Mutating a nanobody against a Deinococcus bleomycin resistance protein

Target sequence: MTTDNLSHVPVTEWAPLVPELTVSDLARSLDIYTRLFGFTLNYTRPGFAYLSLGRVQWMLEQAQADGGWQTGPLERPFGRGINFQMVVPDLDALHDRLVDAGYRLFRPLSSETYMEGDTPHTQRQVLVQDPDGYLLRFTD

Starting nanobody: EVQLVESGGGLVQAGGSLRLSCVASGITLKNNLMAWYRQPPGNERDWVATIVEDSLFYADSVKGRFTVSRDNAKNTLYLQMNSLEPEDTATYYCWDNKNRIWGQGTLVTVSS

Structure prediction before any mutation:
């Protein structure tokens, strides 16, 4: 299956949860999210971008001088106390892009096993911080 | 003072081509997130194309027909519009995200 067709299809239904992250520099964030993290830019408005990666839907909003909807002052790393786990279409390709670009990893690609009752589940993951420090956990 | 000035609009027959320019003064466009938007008569501004660094993005309605590019030496953003359709009729605006400014717009009219 080619992802080109999926990556260029308009979003016809919003996901049940779509995070919107306030970012300090939308140009930098958009570059990193699309080129390195592999997101597709679905549409944009001044100061705002709607992105997707597989089934993940995401919003980035440029920080505004008047604070917008910010609940308090933002200090780096942004998004303290949270991480975003995302199942991505091709974790190896994403990991290779990050390494080739020299992008700092919060945690390297690793396999983690967790138990659901007596049933083991193994999940690969790689963790990065985006340009503002939001913690992303890419899995497959 | 930062200013964006669009030019190159006009009347064109369906199937034709136009190249729009957006010249910046008071800033450099290099590496900036820059975009083209268009406002059809009586409607809201719609996204057309975006360039950030060397990456190019297009709205589905123009993909394959329009090309955005930047000439750093001339401090100019371009929109090459091919295979124009009457639905492309609009005032076209360029946007610089870093400075949060619009140009004044250039009108494109595509006749049947």
């Amino acid at each position: 299956m080619t992802t080109d067709n999926l990556s260029h299809v308009p979003v016809t239904e919003w996901a049940p949860l779509v995070p919107e992250l306030t970012v300090s520099d939308l140009a930098r964030s958009l570059d990193i999210y699309t080129r390195l993290f592999g997101f597709t830019l679905n549409y944009t408005r001044p100061g705002f971008a709607y992105l997707s990666l597989g089934r993940v839907q995401w919003m980035l909003e440029q920080a505004q001088a008047d604070g917008g909807w910010q609940t308090g002052p933002l200090e780096r790393p942004f998004g303290r106390g949270i991480n975003f786990q995302m199942v991505v279409p091709d974790l190896d390709a994403l990991h290779d892009r990050l390494v080739d670009a020299g992008y700092r990893l919060f945690r390297p690609l690793s396999s983690e096993t967790y138990m659901e009752g007596d049933t083991p589940h193994t999940q690969r993951q790689v963790l990065v911080q985006d340009p503002d420090g939001y913690l992303l956990r890419f899995t497959d | 003072e930062v200013q964006l000035v669009e030019s190159g609009g006009g009347l064109v027959q369906a199937g034709g081509s136009l190249r729009l320019s957006c010249v910046a003064s008071g800033i450099t466009l290099k590496n900036n997130l820059m975009a083209w938007y268009r406002q059809p008569p009586g409607n809201e501004r719609d996204w057309v194309a975006t360039i950030v660094e060397d990456s190019l993005f297009y709205a589905d309605s123009v993909k394959g027909r329009f090309t955005v590019s930047r000439d750093n030496a001339k401090n100019t953003l371009y929109l090459q519009m091919n295979s124009l359709e009457p639905e492309d009729t609009a005032t076209y605006y360029c946007w610089d995200n870093k400075n949060r400014i619009w140009g004044q717009g250039t009108l494109v009219t595509v006749s049947s």

The site spanned a helical stretch of the target (L26, A27, L30, D31, T34, R35), strand residues L41 to R45 and Q62, and loop residues P46, G47 and Q64. Nanobody residues are numbered sequentially, not by an antibody scheme. All structures and binding effects here came from computer prediction rather than laboratory tests. Each round mutated the best design so far, called the baseline.

Round 1. L33->R + F57->L was predicted to bind far less tightly than the starting baseline. L33 in CDR1 had rested against target L26 and A27, and F57 in CDR2 against target T34 and L41. The variant had no reliable pose. Burying a charge or shrinking a hydrophobic contact could each have been responsible.

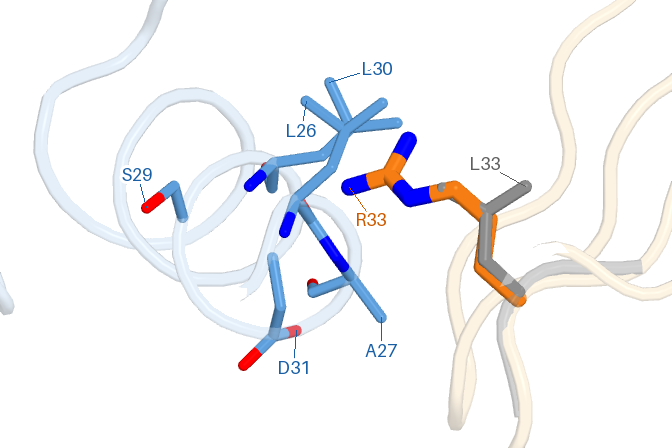
L33->R overlaid on the earlier pose near target L26, A27 and L30, with the old side chain gray, the new one orange and the target blue. The close-ups each come from a single predicted structure, whose polar contacts are dashed; a bond that most other predictions lack is treated as absent in the text.

Round 2. After L33->I + S55->N, the modelled interface was much less stable, and the nanobody could not be placed with confidence. Isoleucine branches closer to the backbone than leucine and may have fitted target L26 and A27 poorly. However, S55 in CDR2, which had grazed target D31, changed too.

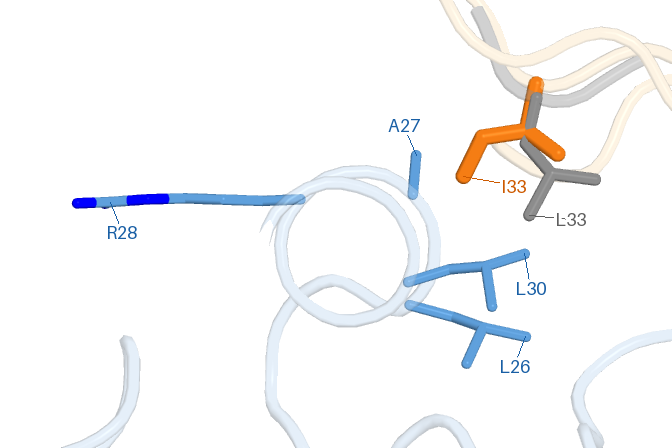
L33->I overlaid on the earlier pose beside target L26, A27 and L30.

Round 3. Per the model, T50->K probably impaired recognition severely. This small CDR2 residue had only brushed target T44, yet lysine left no dependable pose. A long, charged side chain presumably had too little room there.

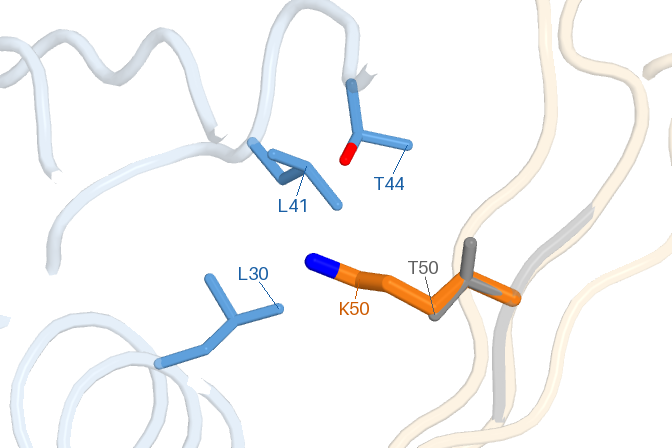
T50->K overlaid on the earlier pose near target L30, L41 and T44.

Round 4. The F57->I variant was predicted to bind much more weakly than the baseline, with no settled pose. Isoleucine is hydrophobic too, but probably could not cover target T34 and L41 as the broad phenyl ring had.

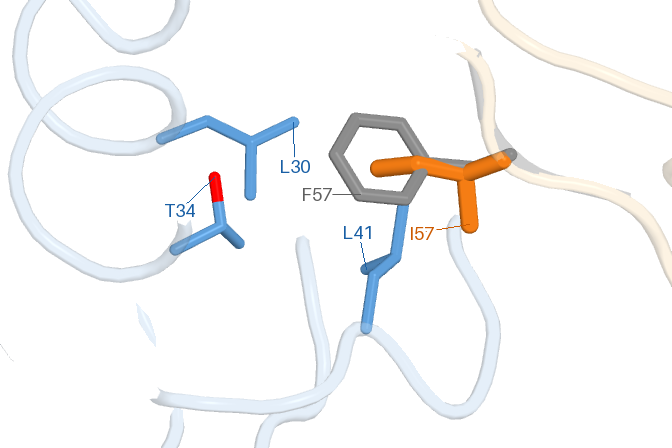
F57->I overlaid on the earlier pose beside target L30, T34 and L41.

Round 5. F57->L alone also left the computed interface far less stable, its pose uncertain. This mutation was thus enough to account for round 1. Two aliphatic replacements had now fared alike, suggesting that target T34 and L41 favored the ring's size or flat shape.

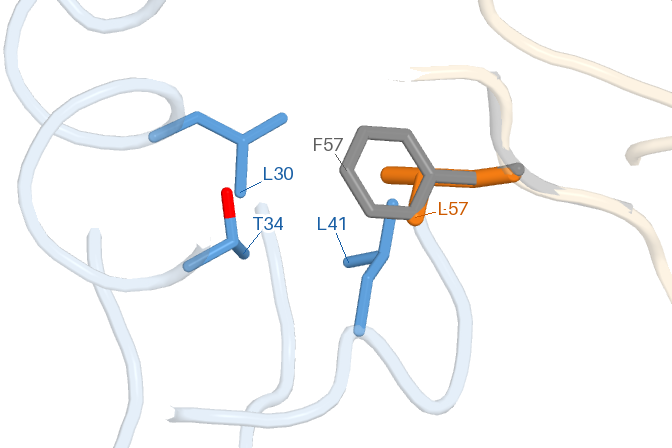
F57->L overlaid on the earlier pose beside target L30, T34 and L41.

Round 6. In the model, R100->V probably enhanced recognition, and it became the baseline. R100 in CDR3 had hydrogen-bonded to the backbone of target A63, whereas valine made no consistent contact. That bond appeared dispensable, but the contacts did not explain the gain.

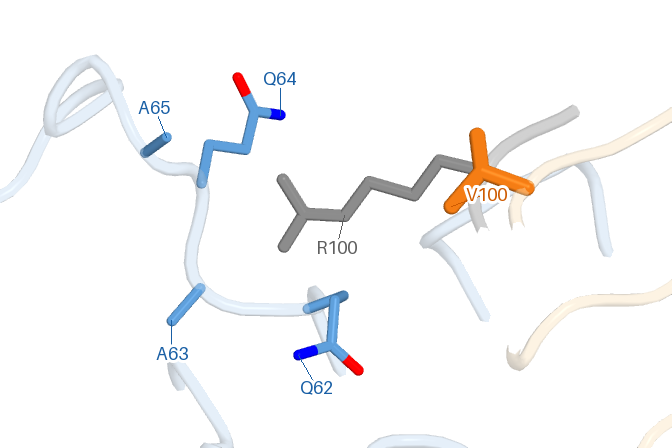
R100->V near target Q62, A63 and Q64.

Round 7. With N97->E, predicted binding fell far below the baseline. N97 in CDR3 had lightly touched target L26, A27, G47 and Q62, and glutamate yielded no trustworthy pose. Its extra length or negative charge may have been hard to accommodate in this design.

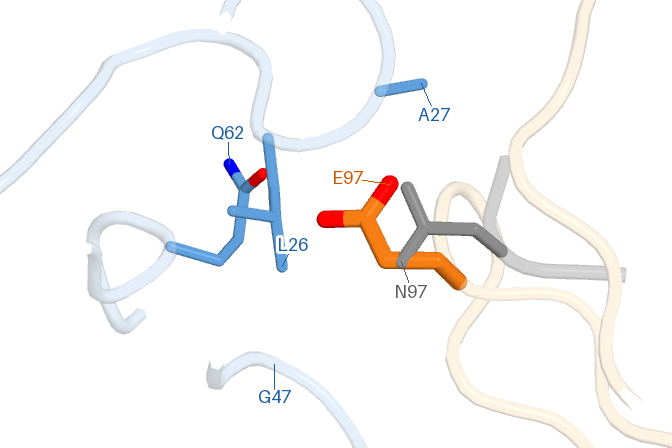
N97->E near target L26, A27, G47 and Q62.

Round 8. The modelled interface after A59->T was about as stable as before, so the baseline stayed. Neither side chain at this CDR2 position kept in contact with the target, which fitted the neutral result.

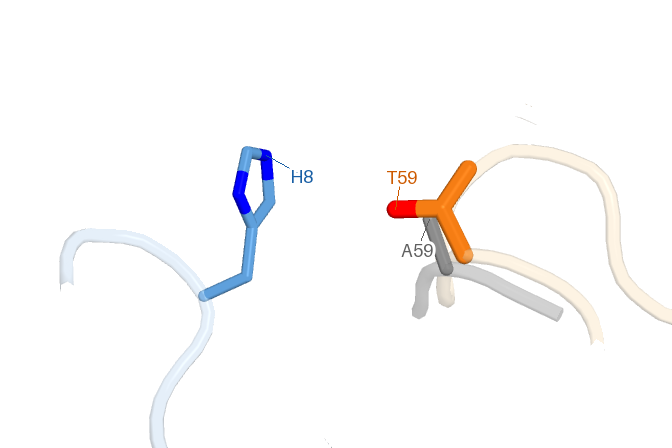
A59->T with target H8.

Round 9. According to the model, E53->D + F57->Y probably hurt recognition badly, and no clear pose emerged. E53 in CDR2 had pressed against target D31 despite their like charges. Aspartate kept that charge on a shorter arm, while tyrosine added a hydroxyl to the ring that had met target T34 and L41. The two effects could not be separated.

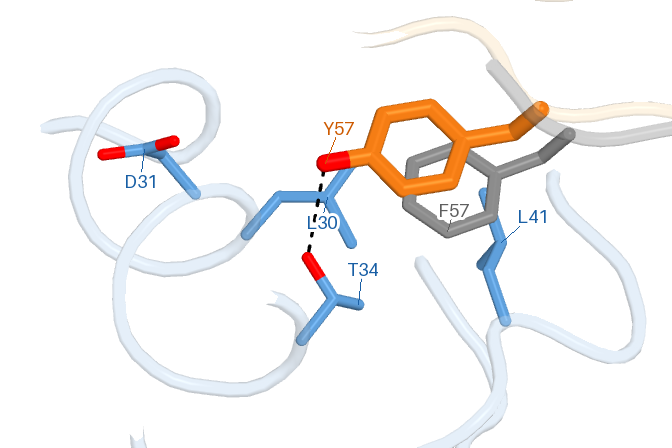
F57->Y near target L30, D31, T34 and L41.

Round 10. The S55->D variant was expected to bind far less tightly than the baseline. Serine had made no lasting contact, but aspartate put another negative charge near target D31, and nanobody E53 lost its packing there. Repulsion was the likely cause.

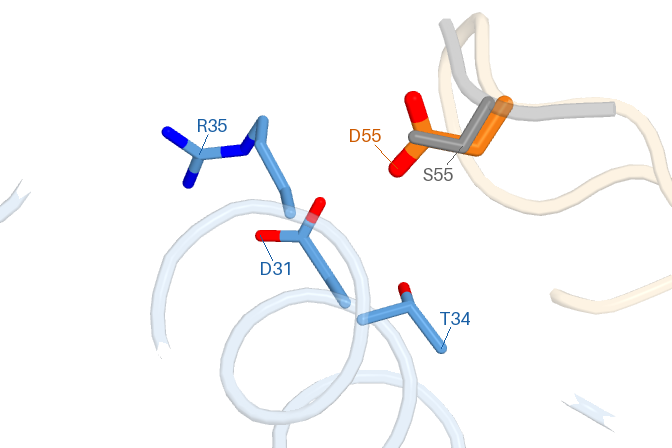
S55->D near target D31, T34 and R35.

Round 11. E53->R + N97->E plausibly stabilized the predicted interface, and both were carried forward. R53 replaced the like-charge pairing with a salt bridge to target D31, and also packed against target R35 despite its positive charge. E97 hydrogen-bonded to the backbone of target G47, where N97 had been making only light contact. Since N97->E alone had fared badly, the charge reversal at 53 probably mattered, though it was never tested alone.

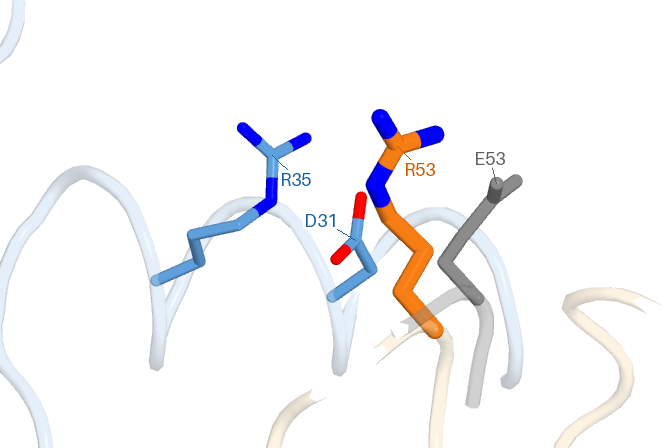
E53->R beside target D31 and R35.

Round 12. The model indicated that D54->E + V100->R probably improved recognition, making this the new baseline. Position 54 in CDR2 had no regular target contact before or after. Unlike valine, the restored R100 skimmed target P46, G47 and Q64, and nanobody E97 gained packing against target L26. Neither mutation could be credited alone, and given round 6, the preference at 100 may have depended on its neighbors.

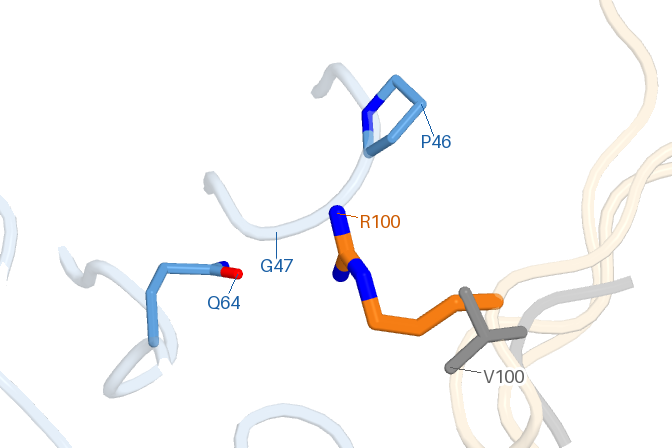
V100->R near target P46, G47 and Q64.

Round 13. T50->D + R100->Y was predicted to weaken binding greatly, leaving the pose unresolved. T50 had by now settled against target L41, a poor neighbor for a carboxylate. That echoed the lysine result, although putting a bulky ring where R100 had skimmed target P46, G47 and Q64 could also have contributed.

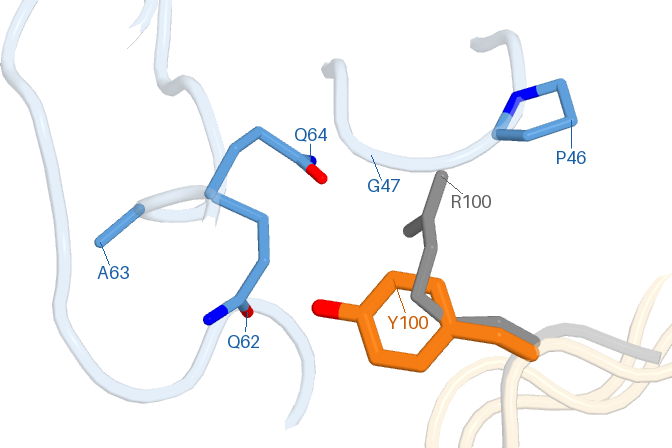
R100->Y overlaid on the earlier pose near target P46, G47 and Q64.

Round 14. After L29->I + N32->D, computed interface stability was roughly unchanged, and the pair was not kept. Neither CDR1 position engaged the target steadily in either design, which probably explained why even a new charge was tolerated.

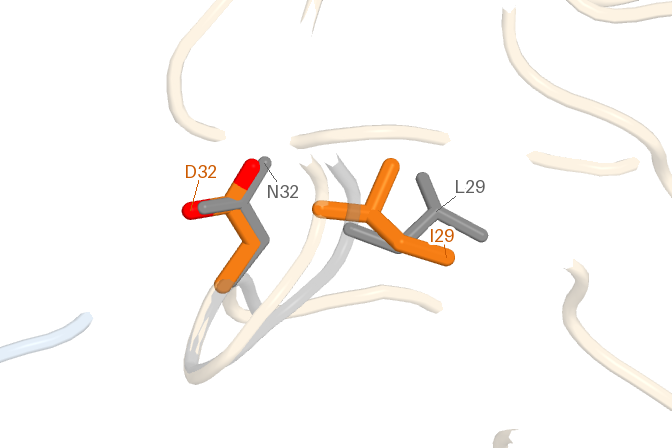
L29->I + N32->D, with no target residue close enough to draw.

Round 15. Per the model, W95->I + E97->Y probably damaged recognition heavily, and no convincing pose remained. W95 in CDR3 had lain against target P46, a typical pairing of an aromatic ring with proline. E97 had packed against target L26 and hydrogen-bonded to target G47. Disrupting either anchor could have been costly.

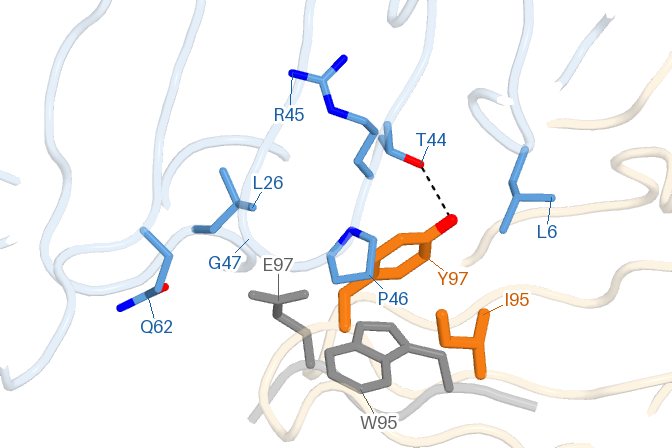
W95->I + E97->Y near target L26, R45, P46 and G47.

Round 16. The R53->N variant was predicted to bind about as tightly as the baseline, which was retained. Asparagine traded the salt bridge to target D31 for a hydrogen bond and removed the like-charge pairing with target R35, while nanobody E97 lost its packing on target L26. A neutral partner for D31 apparently sufficed.

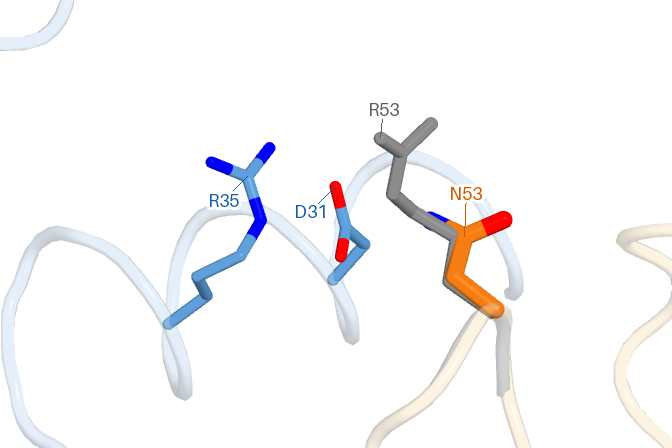
R53->N beside target D31 and R35.

Round 17. With R53->E + E97->N, the modelled interface was much less stable. Undoing round 11 put a negative charge back beside target D31. N97 kept the hydrogen bond to target G47 but not the packing on target L26. The pose shifted, and nanobody T50 came away from target L41. Renewed repulsion was a plausible cause, though both positions changed.

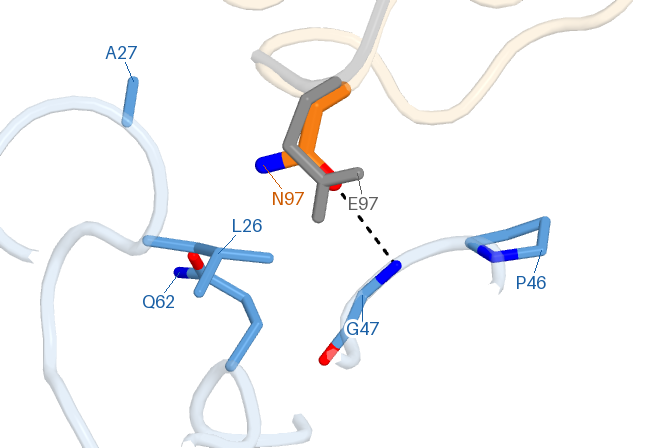
E97->N near target L26, A27, G47 and Q62.

Round 18. In the prediction, V52->M + R53->N probably impaired recognition, and it was not kept. V52 in CDR2 had fitted against target A27 and L30. Methionine also reached target D31, which N53 now only grazed. Nanobody L33 lost target L26 and L30, and T50 lost target L41. Because R53->N alone had been neutral, the larger methionine likely pried these contacts apart.

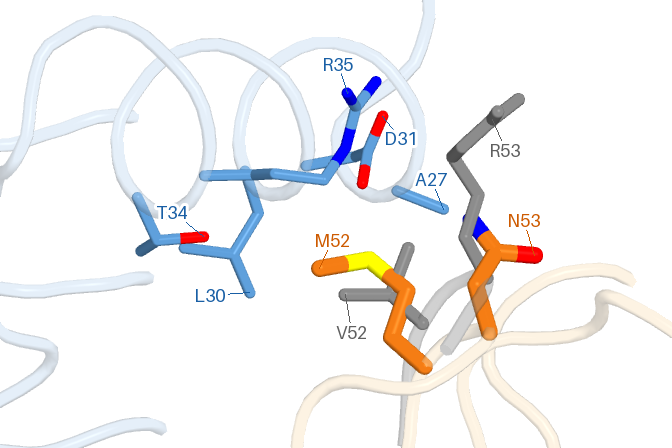
V52->M + R53->N near target A27, L30, D31 and R35.

The best design came from round 12 and differed from the start by E53->R + D54->E + N97->E. It had a confidently modelled interface and was predicted to bind far better than the starting nanobody.

Final nanobody: EVQLVESGGGLVQAGGSLRLSCVASGITLKNNLMAWYRQPPGNERDWVATIVRESLFYADSVKGRFTVSRDNAKNTLYLQMNSLEPEDTATYYCWDEKNRIWGQGTLVTVSS

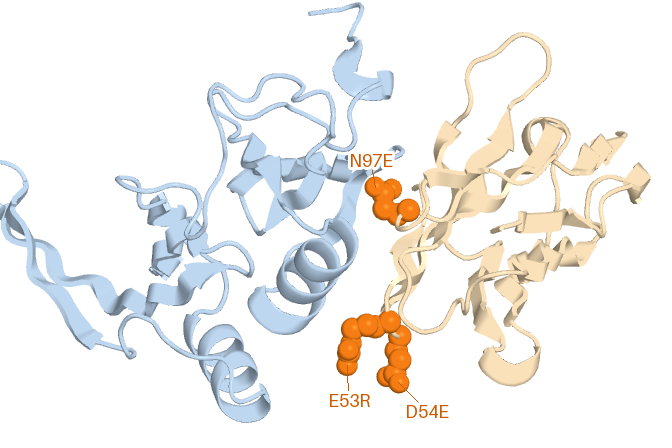
The final complex, with the target pale blue, the nanobody pale orange and the side chains that differ from the start as orange spheres.

For this target, the predictions favored close hydrophobic packing. Nanobody L33 and the compact V52 covered the target's L26, A27 and L30 patch, and F57, the best-supported requirement, covered target T34 and L41. Nanobody Y37, W95 and W102 surrounded target P46, while W47 lay along target L41 to T44, although none of these four was mutated alone.

At the polar contacts, the predictions favored arginine or asparagine at nanobody position 53, facing target D31, and a small, uncharged residue at 50. Glutamate at 97 could reach target L26 and G47, but fared well only once 53 was no longer acidic. The changes to avoid were negative charge near target D31, aliphatic replacements for nanobody F57, charge at 50 and probably extra bulk at 52.